Designing a minibinder for UPF0251 protein A3K64_00255

The starting design is an 85-residue minibinder with three helices, set against its target, UPF0251 protein A3K64_00255. All structures and changes in binding described here are computed, not measured.

Target sequence: MPRPRLCRRVKFLPETTYFKPAGVPLRKLEEVVLTVDEFEAVRLKDLEGLEQEEASKKMNISQPTFFRLLDSARKKIANALINGKAIKIEGGTYKI

Starting design: GSSFIVEPDDEASVFFSEGVKAIEELKKKKKLSKKELKEAAATLATAFAAFLAALFMKKGKKSKKVEKFEKKFIKAVKKIYKKYS

Predicted starting complex, target first:
Amino acid sequence: MPRPRLCRRVKFLPETTYFKPAGVPLRKLEEVVLTVDEFEAVRLKDLEGLEQEEASKKMNISQPTFFRLLDSARKKIANALINGKAIKIEGGTYKI
Amino acid sequence: GSSFIVEPDDEASVFFSEGVKAIEELKKKKKLSKKELKEAAATLATAFAAFLAALFMKKGKKSKKVEKFEKKFIKAVKKIYKKYS
């Protein structure tokens, strides 16, 4: 039963996280939004190394839905790398 | 507390910028096809995503887990240069 107000006041930028190419002003950058549920899919698969079946169960979603979240997240990061875009982590559909 | 952060996470941005720079250098040196460029970016994206997740879980702190995925990202950059050089 999370209390978002306290988590949002720590140094970790709990509400929004930006990553951008060096030497380009933020105003000139296009943004790619990576949603929190997309980020969770990446965390479970690419950081924790869980197989798709186990990862989807932890997120309480179908395996096809998990794959779409993971694929979308990876493509967004790749797009930002190719085009020098900023990445913003926010939003999405999730339950704690 | 005065834990308001004025700038994005500097460590994640530094490594993200290294990835962008690597792609830029490959564009200039090797004239990669769009398909090859997408493949290189996908490789870096997976490695960066794992590093970013590790850094986020450790709240930006340097740890053995963060260092592990930092090294994996660096290795991915080197692998791309070897593959497309």

In the binder's first helix, Phe16 and Val20 meet a greasy patch around target Leu81. The second helix lays a row of alanines along a helical surface of the target, and places Leu52 and Phe56 against target Phe39. The third reaches target Leu47 and Glu48. Every mutation below is in the binder, and each design is built from and compared with the best so far, the incumbent.

Is predicted binding preserved, improved, or reduced following Leu52→Met and Lys65→Arg?

Result: Improved. Met52 keeps leucine's contacts with target Phe19 and Phe39 and also reaches Ile89, plausibly because its flexible chain extends farther into this hydrophobic patch. Arg65, like lysine, rests on target Leu47 and forms a salt bridge with Glu48. Either mutation could account for the gain, and both are carried forward.

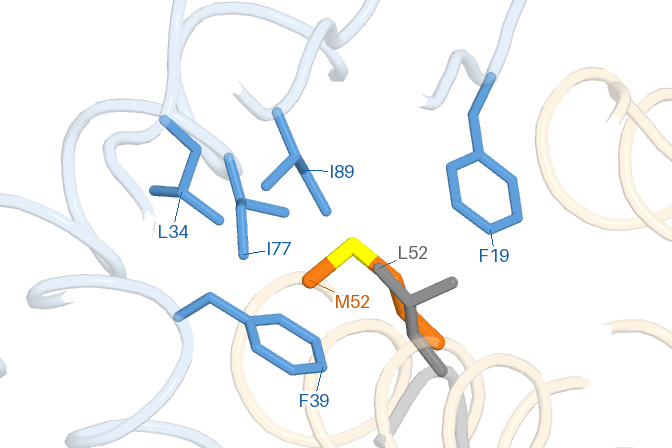
Leu52→Met, with the old side chain gray, the new one orange, and target Phe19, Leu34, Phe39, Ile77 and Ile89 blue. These views use one predicted model apiece and draw its polar contacts as dashes; only those that persist from model to model count as bonds in the text.

Rate Val6→Ile with Ala50→Thr for predicted binding: helps, hurts, or neutral?

Result: Hurts. Loop residue Val6 grazes target Thr16 and Thr17, whereas isoleucine finds no steady partner. In the second helix, Thr50 stays against target Asp46 and adds Leu47. Its branched side chain may crowd a spot that suits alanine, and threonine generally favors helices less.

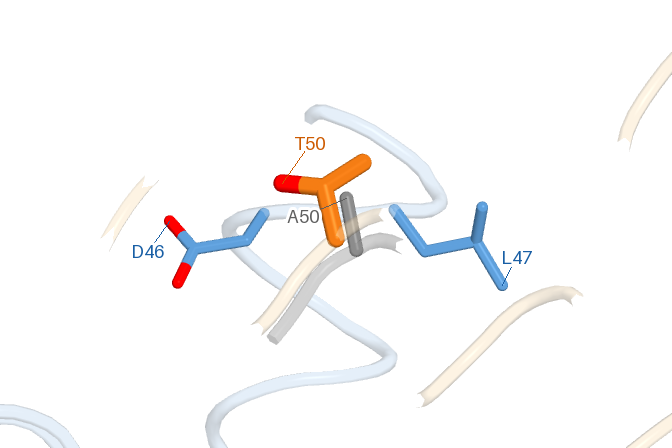
Ala50→Thr beside target Asp46 and Leu47.

Should the design with Phe4→Val and Val20→Leu be considered a predicted downgrade from the incumbent?

Result: Yes, a downgrade. Loop position 4 loses a faint contact with target Glu15. Leu20 keeps target Gly84 but trades Leu81 for Pro21. Binder Ser13 gains a backbone hydrogen bond to target Ala22, and binder Phe16 meets target Phe19, but these may not make up for losing Leu81.

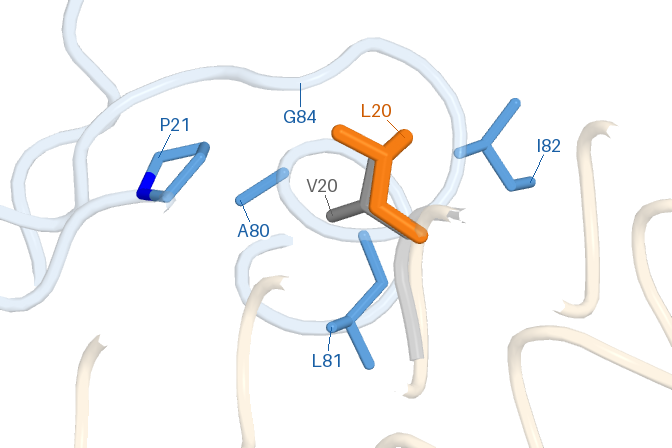
Val20→Leu with target Pro21, Ala80, Leu81, Ile82 and Gly84.

Do Ser13→Lys and Ala41→Met preserve, improve, or reduce modelled binding?

Result: Reduced. Lys13, in the first helix, settles against target Ala22, which serine only brushes. In the second, Met41 keeps target Ile82 but loses Ala78. Although contacts form elsewhere, binder Ala12 leaves target Phe19 and binder Lys27 loses its hydrogen bond to target Ile82, suggesting that the longer side chains shift the fit.

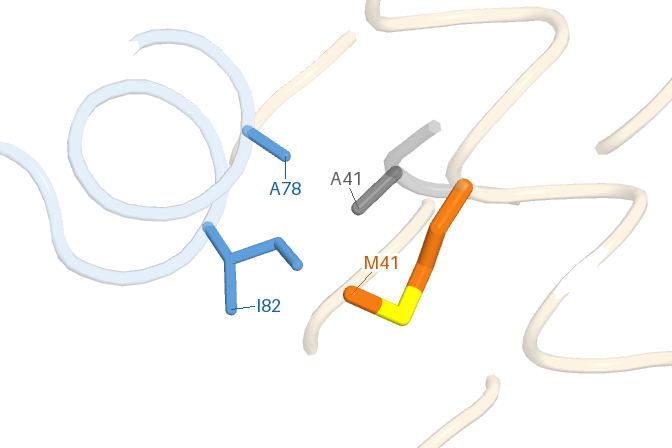
Ala41→Met beside target Ala78 and Ile82.

How does Phe48→Arg with Arg65→Phe rate in the prediction: helps, hurts, or neutral?

Result: Hurts greatly. The binder cannot be placed reliably, so only the old contacts offer clues. Phe48, in the second helix, lies against target Phe19 and Ile77, where burying a charge would probably be costly. Phenylalanine at 65, meanwhile, cannot form the salt bridge to target Glu48.

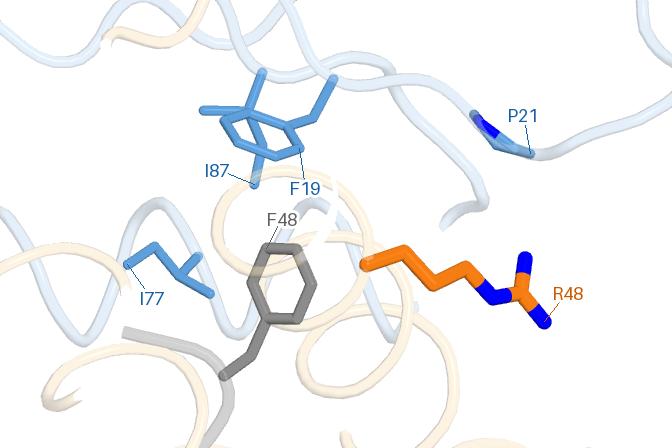
Phe48→Arg, overlaid on the incumbent's pose, with target Phe19, Pro21, Ile77 and Ile87.

Is Val20→Ile with Phe56→Ile expected to be a downgrade?

Result: No, an upgrade. Ile20 adds target Pro21 while holding Leu81 and Gly84, perhaps because it extends valine's shape without moving the branch. Ile56 retains target Thr17, Phe19 and Phe39 but gives up Ile89. Among other gains and losses, binder Ser13 forms a backbone hydrogen bond with target Ala22. The effects cannot be separated, and both mutations join the incumbent.

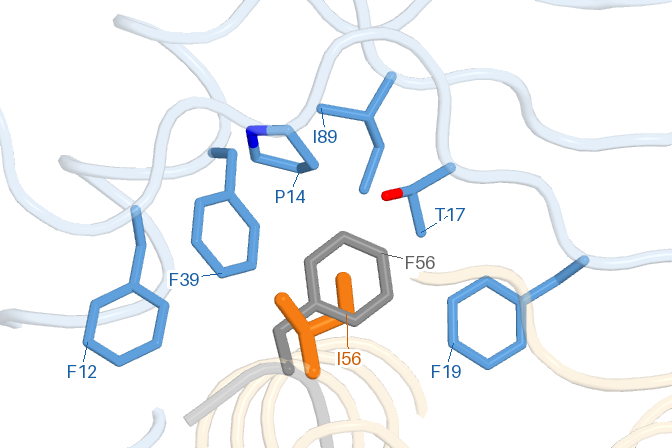
Phe56→Ile with target Thr17, Phe19, Phe39, Ile89 and their neighbors.

Following Pro8→Glu and Ala50→Leu, is computed binding preserved, improved, or reduced?

Result: Greatly reduced. Glu8 loses the loop proline's contact with target Lys20. Leu50 still meets target Asp46, but neighboring binder Ala49 comes away from target Val42, as might happen if the added bulk props the helix off the surface.

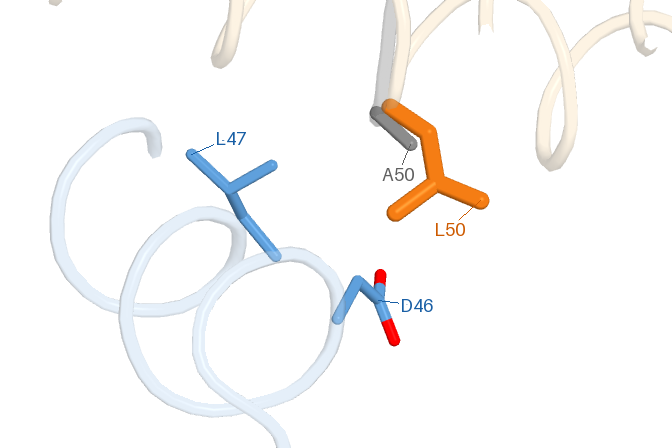
Ala50→Leu beside target Asp46 and Leu47.

Rate Lys27→Arg with Ala49→Gly for modelled binding: helps, hurts, or neutral?

Result: Helps. Arg27 keeps the first helix's hydrogen bond to the backbone of target Ile82. Ala49 presses on target Val42, whereas glycine only skims Val42 and Ile77. Binder Met52 exchanges target Ile89 for Ile77 and Ile87, so removing a methyl group may let the second helix settle differently, though arginine could also contribute. Both mutations are kept.

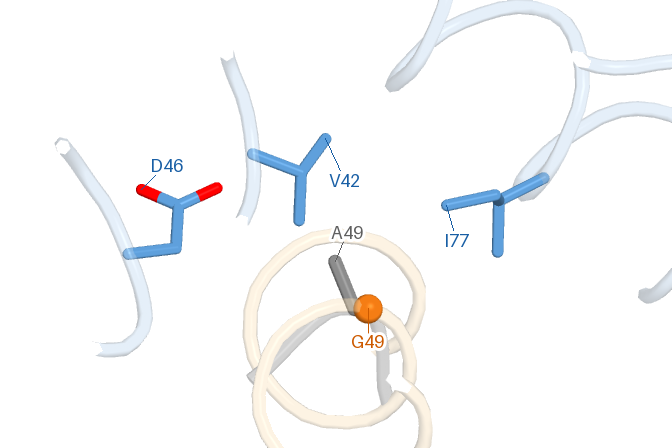
Ala49→Gly with target Val42, Asp46 and Ile77.

Would Ile20→Leu with Met52→Ala count as a predicted downgrade?

Result: Yes, a downgrade. Leucine at 20 again loses target Leu81. Ala52 still touches target Phe19 but falls short of Ile77 and Ile87, probably leaving the hydrophobic patch underfilled. Binder Phe16 and Leu55 also part from target Phe19.

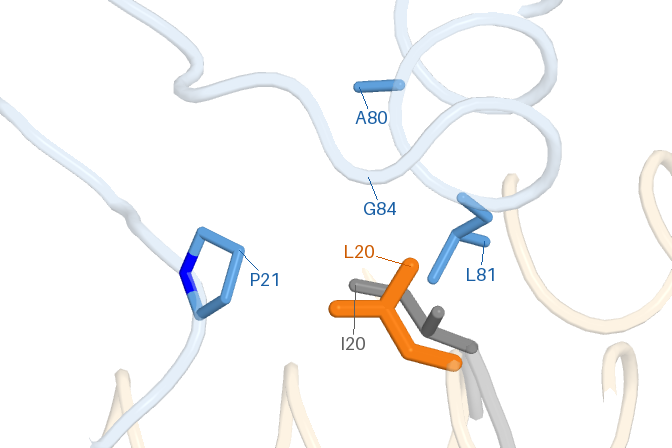
Ile20→Leu with target Pro21, Ala80, Leu81 and Gly84.

Is predicted binding preserved, improved, or reduced by Ser3→Ala and Phe4→Leu?

Result: Preserved. Ala3 sits more loosely on target Thr16. Leu4 gives up the packing against target Glu15 and the backbone hydrogen bond to Thr16, making only glancing contacts. This end of the binder's loop seems to contribute little, and the incumbent stays.

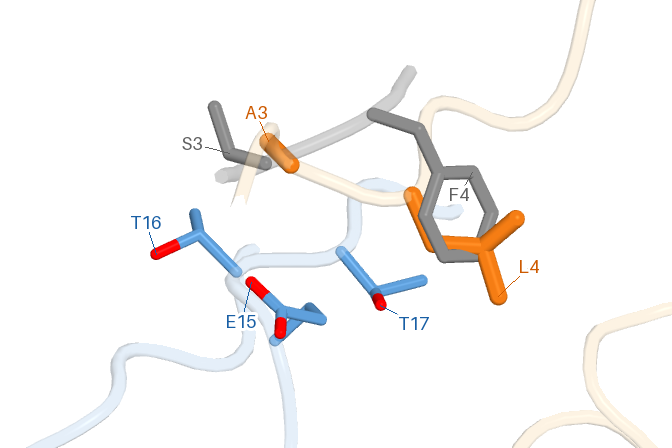
Ser3→Ala and Phe4→Leu with target Glu15, Thr16 and Thr17.

What is the computed verdict on Pro8→Glu with Leu55→Trp: helps, hurts, or neutral?

Result: Neutral. Trp55, in the second helix, lies against target Phe19 as leucine does. Glu8 touches target Lys20 more lightly than proline, despite the opposite charges. Its apparent tolerance here points to Leu50 as the likelier problem in the earlier pairing. Neither mutation is kept.

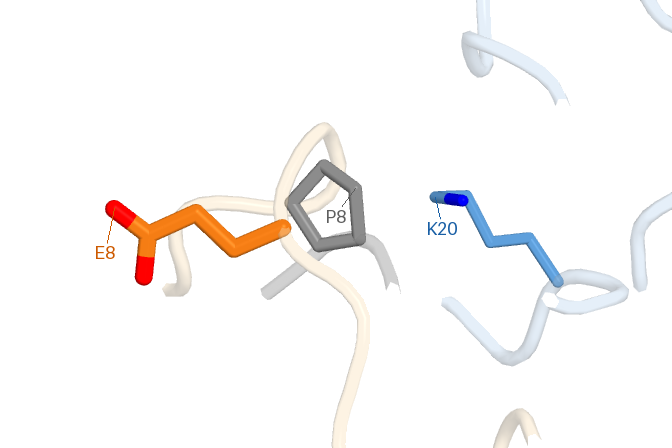
Pro8→Glu beside target Lys20.

Should Val14→Ala with Ile56→Leu be considered a downgrade in modelled binding?

Result: No, essentially a lateral move. Position 14, in the first helix, only grazes target Ala22 with either side chain. Leu56 covers the same target Thr17, Phe19 and Phe39 as isoleucine, suggesting that branching matters little here. The incumbent stands.

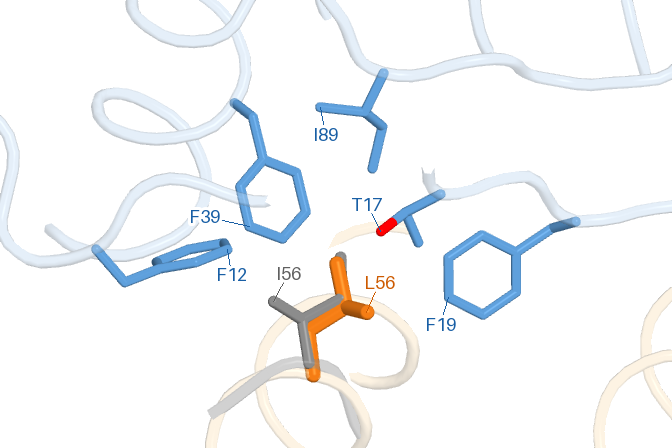
Ile56→Leu with target Phe12, Thr17, Phe19, Phe39 and Ile89.

With Ile20→Lys and Met52→Trp, is expected binding preserved, improved, or reduced?

Result: Sharply reduced. The binder's new lysine keeps target Gly84 but loses Pro21 and Leu81, nonpolar partners ill suited to a charge. Trp52 adds target Leu34 and Ile89, yet binder Ser13 loses its hydrogen bonds to the backbone of target Lys20 and Ala22. Either the charge or the bulky ring may displace the first helix.

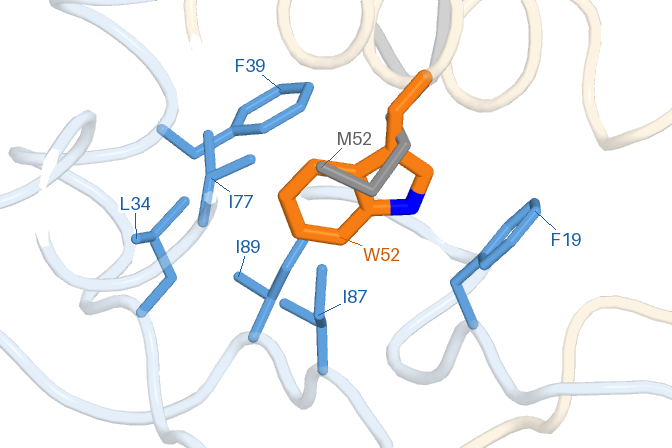
Met52→Trp among target Phe19, Leu34, Phe39, Ile77, Ile87 and Ile89.

Rate Ile5→Trp with Ser13→Phe for predicted binding: helps, hurts, or neutral?

Result: Hurts badly. No dependable arrangement of the complex emerges. In the incumbent, loop residue Ile5 rests on target Tyr18 and Leu26, while Ser13 hydrogen-bonds to the target backbone at Lys20 and Ala22. Large rings may block that close approach, and phenylalanine lacks serine's hydroxyl.

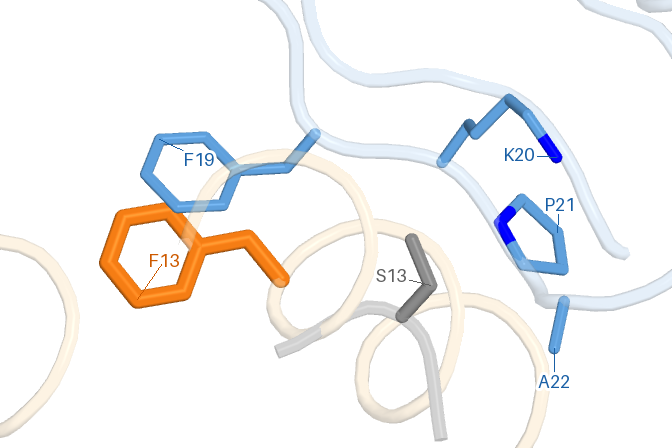
Ser13→Phe, overlaid on the incumbent's pose, with target Phe19, Lys20, Pro21 and Ala22.

Is the design with Ser17→Leu and Gly49→Trp a predicted downgrade?

Result: Yes, a large downgrade. Where this binder would sit is uncertain. Ser17, in the first helix, hydrogen-bonds to the backbone of target Ala22, which a leucine side chain cannot do. Tryptophan probably needs far more room than glycine has beside target Val42 and Ile77.

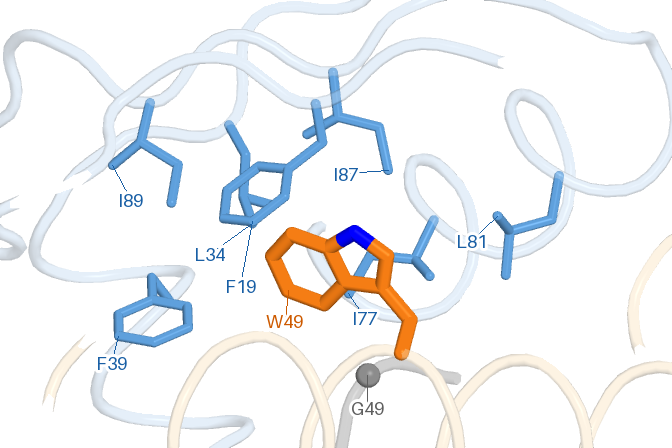
Gly49→Trp with target Phe19, Phe39, Ile77, Leu81 and their neighbors.

Is modelled binding preserved, improved, or reduced after Phe48→Val and Ala53→Lys?

Result: Greatly reduced. The new contacts cannot be assigned with confidence. Valine may be too short to replace Phe48 against target Ile77 and Ile87. Ala53, in the second helix, nestles among target Phe39, Arg43 and Leu47, where lysine would likely bring both crowding and charge repulsion.

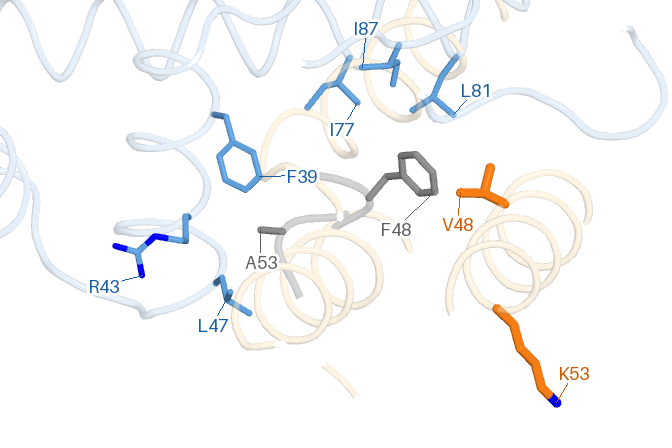
Phe48→Val and Ala53→Lys, overlaid on the incumbent's pose, with target Phe39, Arg43, Leu47, Ile77, Leu81 and Ile87.

How does Arg27→Tyr with Met52→Val rate for computed binding: helps, hurts, or neutral?

Result: Hurts severely. The prediction offers no trustworthy placement. Tyrosine may fail to reproduce arginine's hydrogen bond to the backbone of target Ile82. Valine, shorter than methionine and less suited to helices, probably cannot span target Phe19, Ile77 and Ile87.

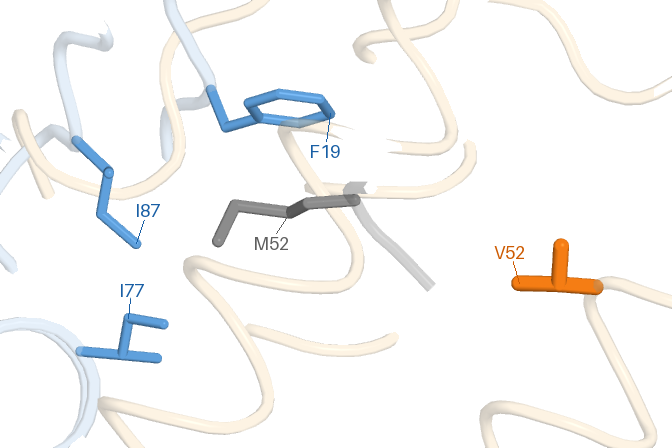
Met52→Val, overlaid on the incumbent's pose, with target Phe19, Ile77 and Ile87.

The best design overall carries Val20→Ile, Lys27→Arg, Ala49→Gly, Leu52→Met, Phe56→Ile and Lys65→Arg. It is predicted to bind far better than the starting design, with a confidently modelled interface.

Final design: GSSFIVEPDDEASVFFSEGIKAIEELRKKKKLSKKELKEAAATLATAFGAFMAALIMKKGKKSKRVEKFEKKFIKAVKKIYKKYS

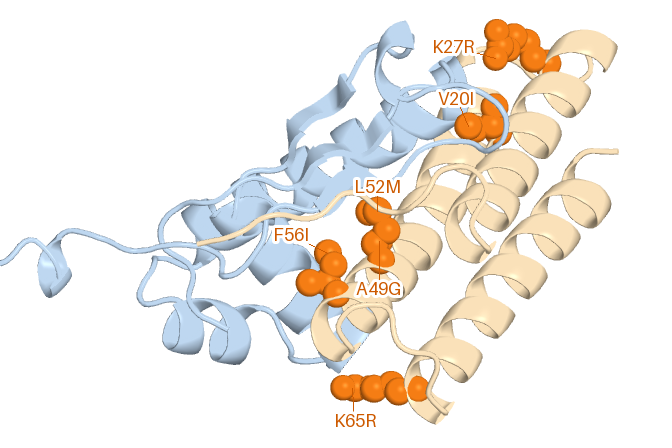
The whole final complex, with the target pale blue, the binder pale orange, and side chains that differ from the start as orange spheres.

What does this target want from a binder? Because the mutations come in pairs, preferences at single positions are inferences. The predictions favor hydrophobic side chains over target Phe19, Phe39, Ile77, Leu81 and Ile87. The binder supplies phenylalanines at 16 and 48, a long, flexible methionine at 52, isoleucine or leucine at 56, and an isoleucine at 20 that reaches both target Pro21 and Leu81.

They also favor small residues where the second helix runs close to the target: alanine at binder positions 41, 50 and 53, and glycine at 49. Around this core, binder Ser13, Ser17 and Arg27 hydrogen-bond to the target backbone, and a positive charge at 65 pairs with target Glu48. Binder positions 3, 4, 8, 14 and 55 appear more forgiving.

The predictions argue against bulk at the close-fitting positions, charge at 20 or 48, leucine at 20, a much smaller or larger residue at 52, and removal of the polar anchors. An added contact seems worthwhile only if the rest of the interface stays well seated.